The target is cytochrome P450 from Diaporthales.

Target sequence: MYKMITAIAALSAAVVGVTARPSIVQSRATASNFSLFAYGLSTDSEIGGYPIFYYEGLSYIANPAKVNYTSGYVLFTEGTDDTTQWVANPLTTRNEPWSESLFYVPAVAGPTGFYKPDIRMVTEDAIITTGFTFYGETAMLSINGSLYTEWYAVKTGVDGLWSVGWNATGAGVTDAELITVRGVVPPNVVYPDKSEQSL

Starting minibinder sequence: MIDFRSEEDEKAFLRFVRKQVLGYKKEAEEYAKDDPELLKEIKEKYEQAKKDATNPDLSPEEQARAQYRFFVYLTFVLIRLKKKQ

The two are predicted to dock like this:
Amino acid sequence: MYKMITAIAALSAAVVGVTARPSIVQSRATASNFSLFAYGLSTDSEIGGYPIFYYEGLSYIANPAKVNYTSGYVLFTEGTDDTTQWVANPLTTRNEPWSESLFYVPAVAGPTGFYKPDIRMVTEDAIITTGFTFYGETAMLSINGSLYTEWYAVKTGVDGLWSVGWNATGAGVTDAELITVRGVVPPNVVYPDKSEQSL
Amino acid sequence: MIDFRSEEDEKAFLRFVRKQVLGYKKEAEEYAKDDPELLKEIKEKYEQAKKDATNPDLSPEEQARAQYRFFVYLTFVLIRLKKKQ
Repeated sequence: MYKMITAIAALSAAVVGVTARPSIVQSRATASNFSLFAYGLSTDSEIGGYPIFYYEGLSYIANPAKVNYTSGYVLFTEGTDDTTQWVANPLTTRNEPWSESLFYVPAVAGPTGFYKPDIRMVTEDAIITTGFTFYGETAMLSINGSLYTEWYAVKTGVDGLWSVGWNATGAGVTDAELITVRGVVPPNVVYPDKSEQSL
Repeated sequence: MIDFRSEEDEKAFLRFVRKQVLGYKKEAEEYAKDDPELLKEIKEKYEQAKKDATNPDLSPEEQARAQYRFFVYLTFVLIRLKKKQ
């Protein structure tokens, strides 16, 4: 468990300085498989490159040394018919009810999450599931040719666990911290499986 | 289910969920004040979630999940209502 989680966190930390170079022949942003990691914007932030994971329809960030939820880790892929969609699957090989869900941000301000057509809680016009792209390795939303990064994190009261949101309207969000989200697909990434994560 | 390091952390997460439910419910009801069918739906789902959260026939995990699923429902309702503004 720690070895896999430490490797993810270490890969995230190592990527920060290197990923600013667009000279990579085959950009990580064009790869079909990636993970998303969140970084706090301030130097005093507690959020130091932690993975975004699925929990019951919504997105969270966890410091893996403090909070274990390996079945929620997400392997993202670009959609086959629309490469600006981010399709989510469990990082493990298990098929889960949330497999093949679409990552979304709200059309206004609120939590980010994962959508499937059988979820009857929202209409598609209330969420945004297209326009996701990378500038370098930084996850962005492209709307009419403009790039946006409006991600934020809210403390849950559990050390090392934050909920993830998007603030499309510029309205203030109580106790929110601005974050950057980055895609990471290092050359020799070993994705954890269930047996390794449960050690 | 999230594997919390302690019972204290699990309780803190449940308090976070309850805080989100109450705050989001209040806001959603305000935005839906002129939509009696939606207000009724919100109230019915809230009462069902409360019933499930204290139902001794459900596991502790199922009880916690009932509250969380209502919270998720509220996030979708509120996003839709705010977009209409």

All structures and binding changes described here are computed predictions, and none has been checked by measurement.

Q: With the starting binder as the reference, what does A12->E/F76->K, in helices 1 and 3, do?

A: It underperforms badly in silico and is discarded. Binder A12 only grazes target T156, G157 and V158, while binder F76 rests against target Y104 and V122. The variant cannot be placed reliably, so the cost of introducing either charge remains unclear.

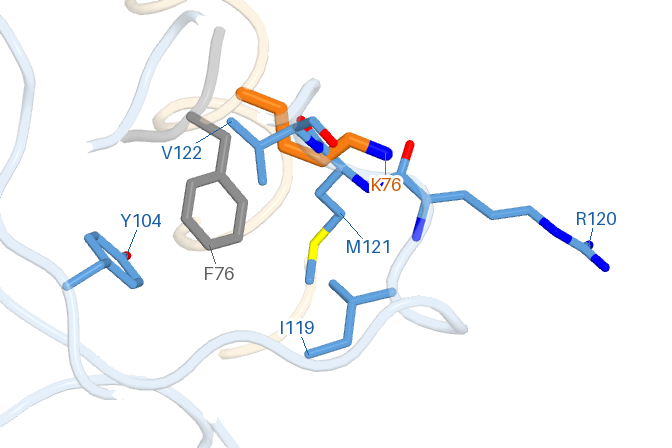
F76->K overlaid on the earlier pose near target Y104 and V122, with the old side chain gray, the new one orange and target residues blue. Dashes in these pictures mark polar contacts in a single prediction; some don't hold up in repeat predictions, and the text doesn't count them.

Q: How does I79->R, in the binder's helix 3, fare?

A: It comes out behind in the prediction. The isoleucine lies against target P106 and A126. Arginine leaves P106, hydrogen-bonds to target T123 and forms a salt bridge with target D125. The binder also shifts, and its Y68 loses packing against target Y55 and Y60, a loss the new polar contacts apparently fail to repay.

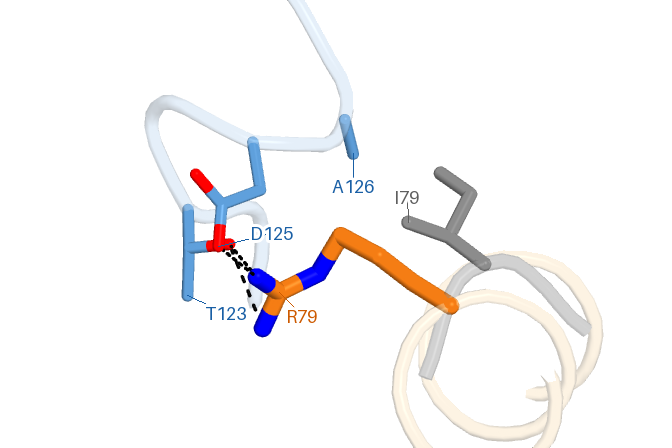
I79->R beside target T123, D125 and A126, with the old binder overlaid on the new pose.

Q: What happens with Y68->R/F76->K, both in helix 3?

A: The pair is computed to be unfavorable. Binder Y68 touches target Y55, E56, L58 and Y60, hydrogen-bonding to the last. In a shifted pose, arginine keeps L58 and bonds to the E56 backbone, but sits near the like charge of target R120. Binder K76 trades target Y104 and V122 for T123. Either mutation could be responsible.

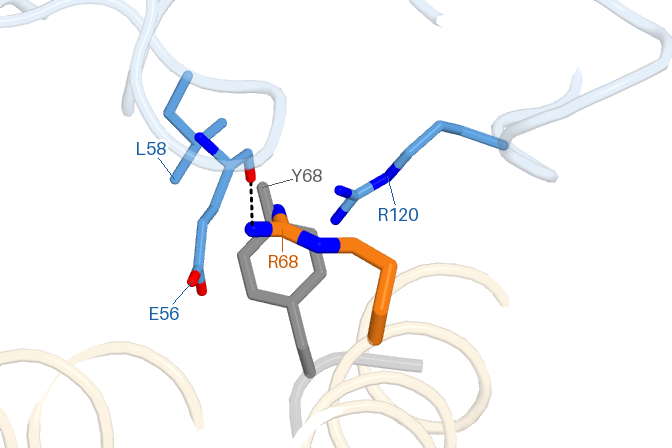
Y68->R near target E56, L58 and R120, with the old binder overlaid on the new pose.

Q: What is the effect of F16->N/F71->I, in helices 1 and 3?

A: The prediction puts it far behind the reference. Binder F16 normally meets target T156, and binder F71 meets target L58. Removing both rings plausibly costs nonpolar packing, though there is no dependable model of the variant complex to confirm it.

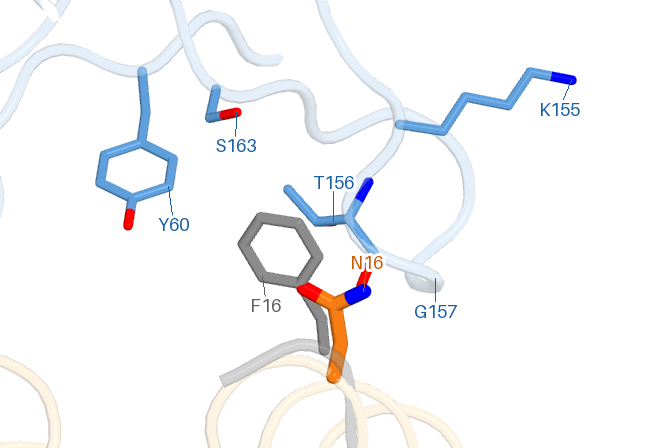
F16->N with target Y60, K155, T156, G157 and S163.

Q: How does F13->S/V72->M, on the same two helices, compare?

A: It is computed to be strongly unfavorable. Binder F13 nestles among target Y55, Y60 and L161, and binder V72 touches target L58. A small polar serine would probably leave that hydrophobic patch unfilled, but the variant's placement is uncertain and the longer methionine may contribute too.

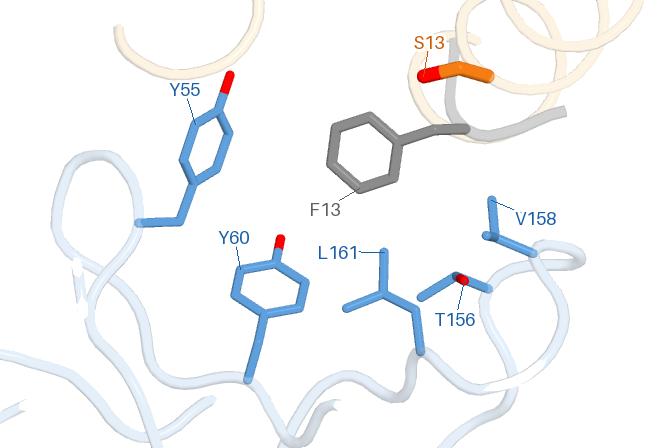
F13->S overlaid on the earlier pose near target Y55, Y60 and L161.

Q: What does F76->S do by itself in helix 3?

A: It underperforms in silico. Serine hydrogen-bonds to the backbone of target T123 but gives up the ring's contacts with target Y104 and V122. Packing between binder Y68 and target Y60 also disappears. This suggests that position 76 benefits from a side chain long enough to lie against V122.

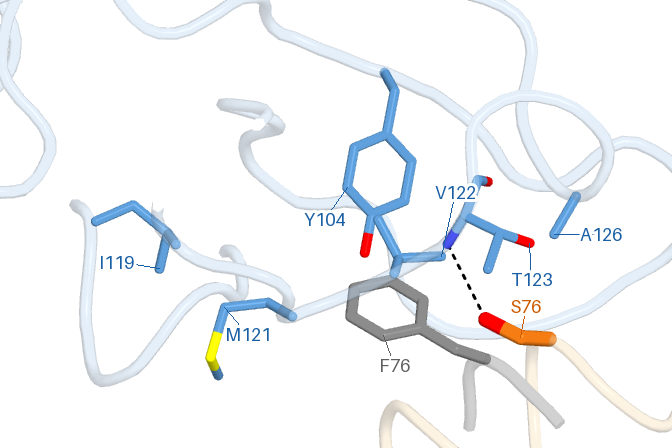
F76->S with target Y104, V122, T123 and their neighbors.

Q: And F16->P, within helix 1?

A: This mutation comes out far behind in the prediction, with no trustworthy bound arrangement. It removes the ring that touches target T156. Proline also lacks the backbone hydrogen needed for helical hydrogen bonding, so a distorted helix is a likely cause.

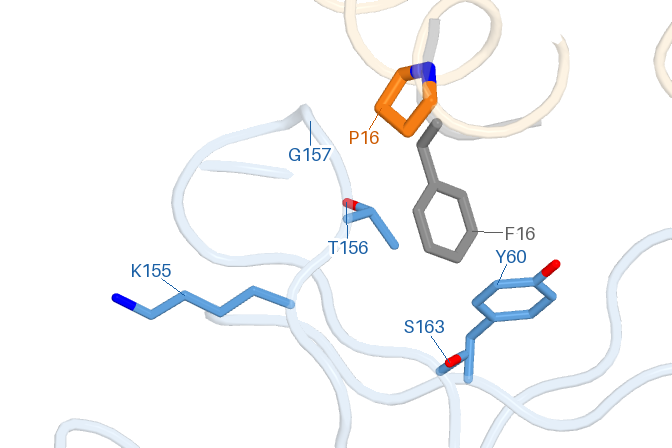
F16->P near target Y60, T156 and S163.

Q: Where does F13->Y/F76->V, in helices 1 and 3, leave the design?

A: It underperforms heavily in silico, so the starting binder remains the reference. Tyrosine adds a hydroxyl where binder F13 meets target Y55, Y60 and L161, while valine shortens the reach toward target Y104 and V122. Either might disturb the fit, but the modelled complex is too uncertain to say.

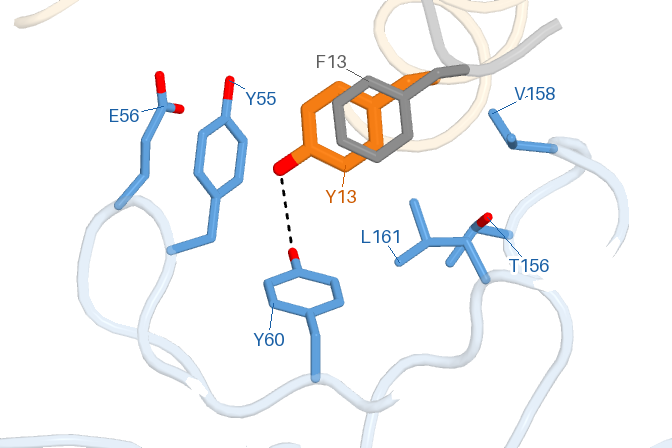
F13->Y among target residues including Y55, Y60 and L161.

Q: What follows from E7->K/G23->I, both in helix 1?

A: The pair comes out far ahead in the prediction and becomes the reference. Neither position holds a lasting contact with the target, before or after. Elsewhere, binder R80 gains target A126 and binder D3 lets go of target N68, which hardly explains the result. Replacing a flexible glycine may steady the helix, but the charge reversal could matter as well.

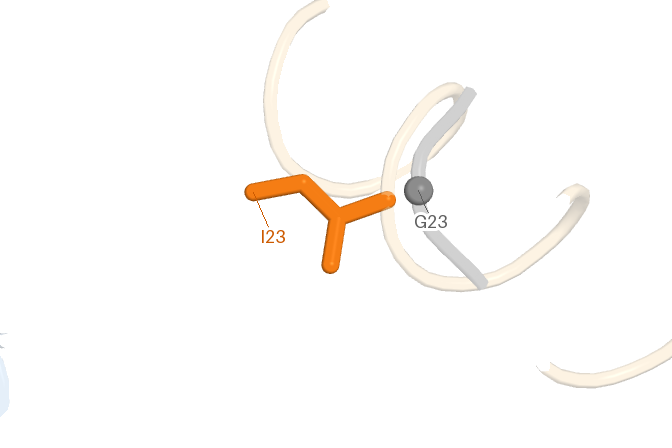
G23->I, with no target residue near enough to be drawn.

Q: Against this reference, how does Y68->W in helix 3 perform?

A: It is computed to be highly unfavorable and is dropped. Tryptophan still touches target Y55, E56 and Y60 and adds L58, but loses the tyrosine's hydrogen bonds to Y60 and the Y55 backbone. The site appears to reward precisely placed hydrogen bonding more than extra aromatic surface.

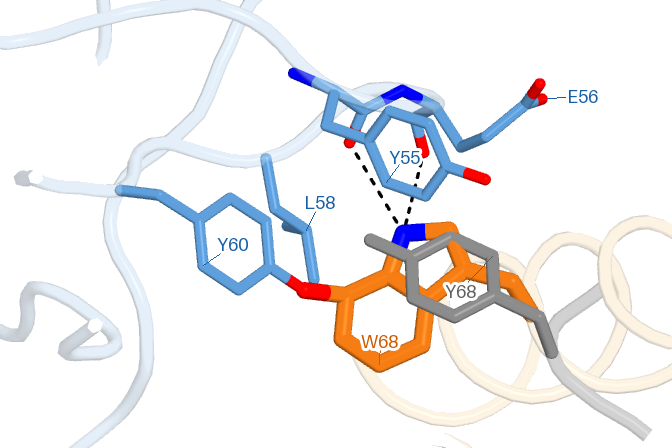
Y68->W with target Y55, E56, L58 and Y60.

Q: What about D9->P/I79->E, in helices 1 and 3?

A: This trial falls far behind in the prediction and yields no reliable complex. In the reference, binder D9 touches target V158, and binder I79 touches target P106 and A126. Proline may strain the helix, while glutamate would bring negative charge to a nonpolar spot near target D125.

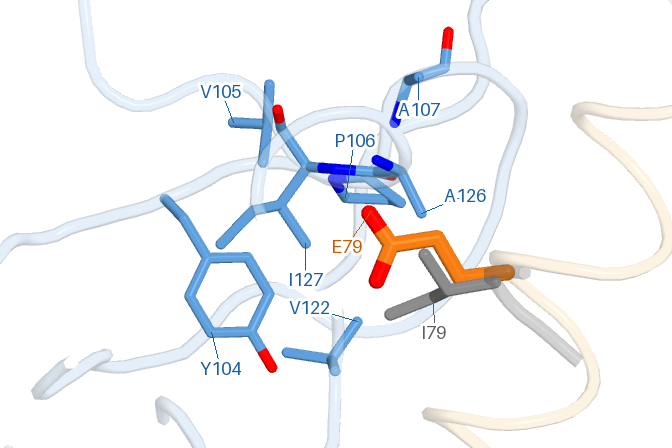
I79->E overlaid on the earlier pose near target Y104, P106 and A126.

Q: How does the binder respond to F13->L/F16->Y in helix 1?

A: It underperforms by a wide margin in silico. Binder L13 keeps target Y55 and L161 but exchanges Y60 for T156. Binder Y16 keeps target T156 and adds a hydrogen bond to target S163. The binder moves, and its Y68 loses its hydrogen bonds to target Y55 and Y60, which may account for much of the damage.

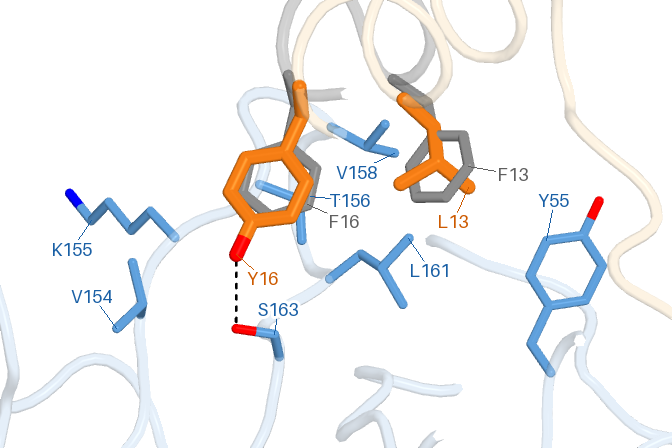
F13->L/F16->Y near target Y55, T156, L161 and S163.

Q: What does F76->Y, in helix 3, bring?

A: It outperforms the reference in silico and is carried forward. The ring stays against target V122 and swaps target Y104 for M121, while binder R80 loses target A126. No new hydrogen bond appears, so the gain may reflect a better seat on this target loop.

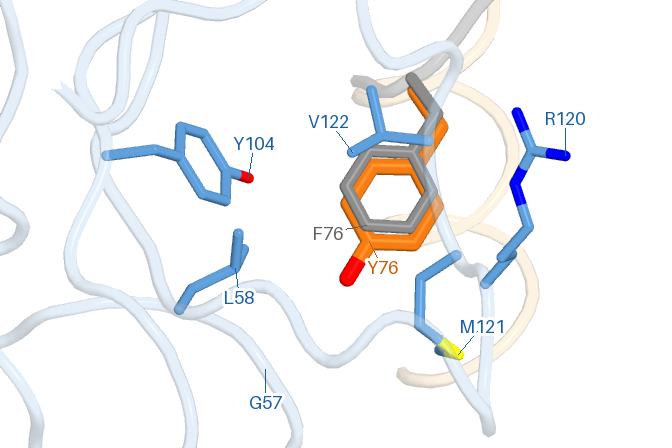
F76->Y near target Y104, M121 and V122.

Q: How does F16->Y/Y76->K, in helices 1 and 3, turn out?

A: The prediction is essentially unchanged, and the reference stays. Binder Y16 keeps target T156 and again bonds to target S163. Binder K76 loses target M121 but holds V122, probably through its long hydrocarbon stem. A ring may therefore be dispensable at 76, although the two mutations could be offsetting each other.

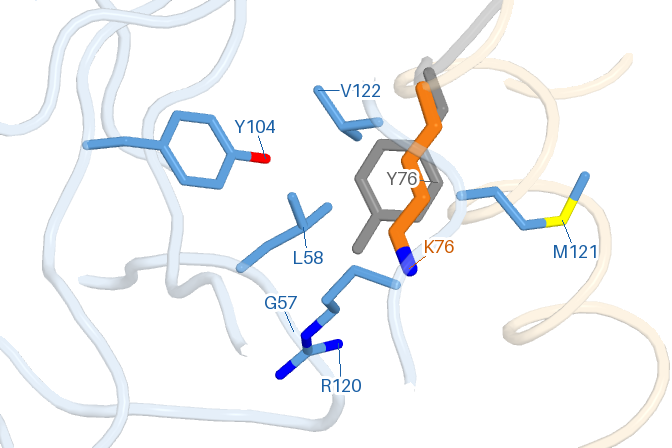
Y76->K near target Y104, R120, M121 and V122.

Q: What comes of D3->P/Q20->K, in the opening loop and helix 1?

A: The pair is computed to be favorable and joins the reference. Binder D3 shares a backbone hydrogen bond with target N68, which proline only brushes, and binder position 20 has no persistent partner either way. Binder F4 gains target L161, while binder Y24 loses target P111. Proline may shape the loop helpfully, but its effect cannot be separated from the lysine's.

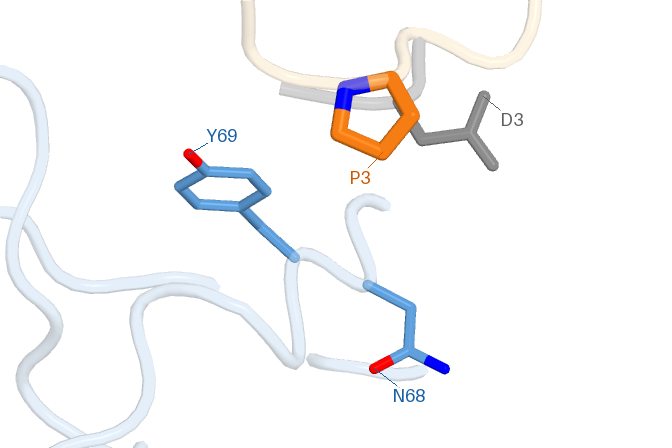
D3->P beside target N68 and Y69.

Q: What is the result of D9->T/R69->A, in helices 1 and 3?

A: It comes out behind in the prediction and is set aside. Threonine preserves the contact with target V158, but alanine removes the salt bridge to target E56, and binder F4 slips off target L161. The lost charge pair is a plausible cause, though it is not tested alone.

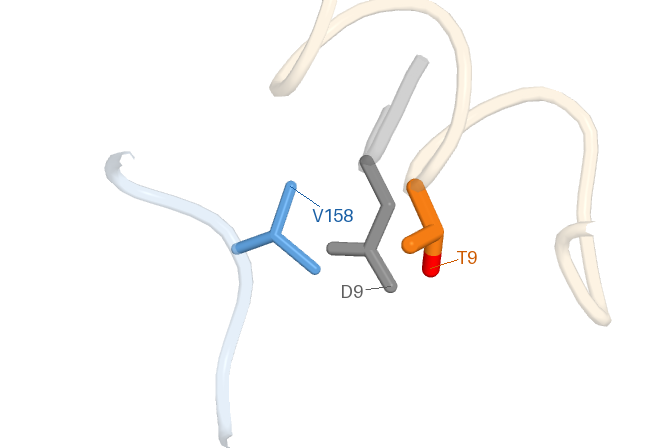
D9->T beside target V158.

Q: How does F16->E/Y68->K, in helices 1 and 3, fare?

A: It underperforms severely in silico and is not kept. Binder E16 still touches target T156. Binder K68 hydrogen-bonds to target Y55 and pairs with target E56, but loses target Y60 entirely. Meanwhile binder R69 loses its own bridge to E56, and binder F71 leaves target L58. The new salt bridge thus seems merely to replace an existing one, and the glutamate may add its own cost.

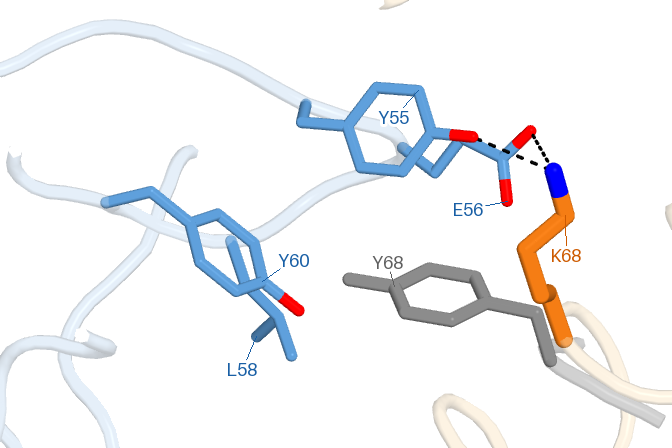
Y68->K with target Y55, E56, L58 and Y60.

The best design overall carries E7->K/G23->I, F76->Y and D3->P/Q20->K. It comes out far ahead of the start in the prediction, with a confidently modelled interface.

Final sequence: MIPFRSKEDEKAFLRFVRKKVLIYKKEAEEYAKDDPELLKEIKEKYEQAKKDATNPDLSPEEQARAQYRFFVYLTYVLIRLKKKQ

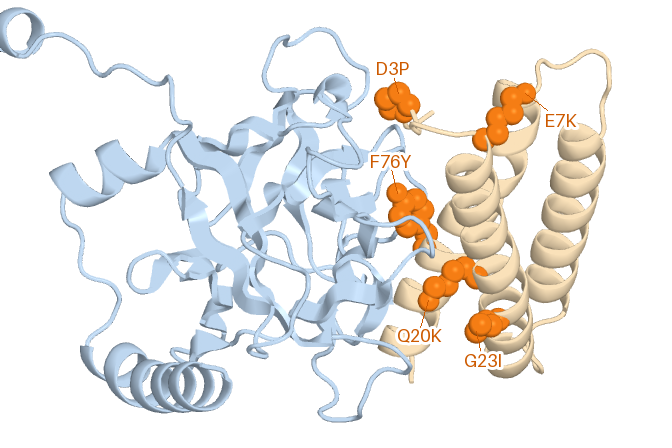
The whole final complex, with the target pale blue, the binder pale orange and side chains that differ from the start as orange spheres.

The predictions favor a binder that covers target Y55 and Y60 with two aromatic residues: phenylalanine at 13, which also reaches target L161, and tyrosine at 68, whose hydrogen bond to Y60 none of the tested replacements reproduces. Around them, binder F16 lies on target T156, nonpolar binder F71 and V72 cover target L58, and binder R65 and R69 supply positive charge for target E56.

Further along helix 3, the predictions prefer a side chain at 76 that reaches target V122, with tyrosine ahead of phenylalanine, and a hydrophobic isoleucine at 79 against target Y104, P106 and A126. They also favor binder K7 with I23, and P3 with K20, as pairs that make little direct contact. They disfavor proline in helix 1, serine at 76, charge at 79, and polar contacts gained at the expense of existing packing, though several of these warnings rest partly on paired mutations.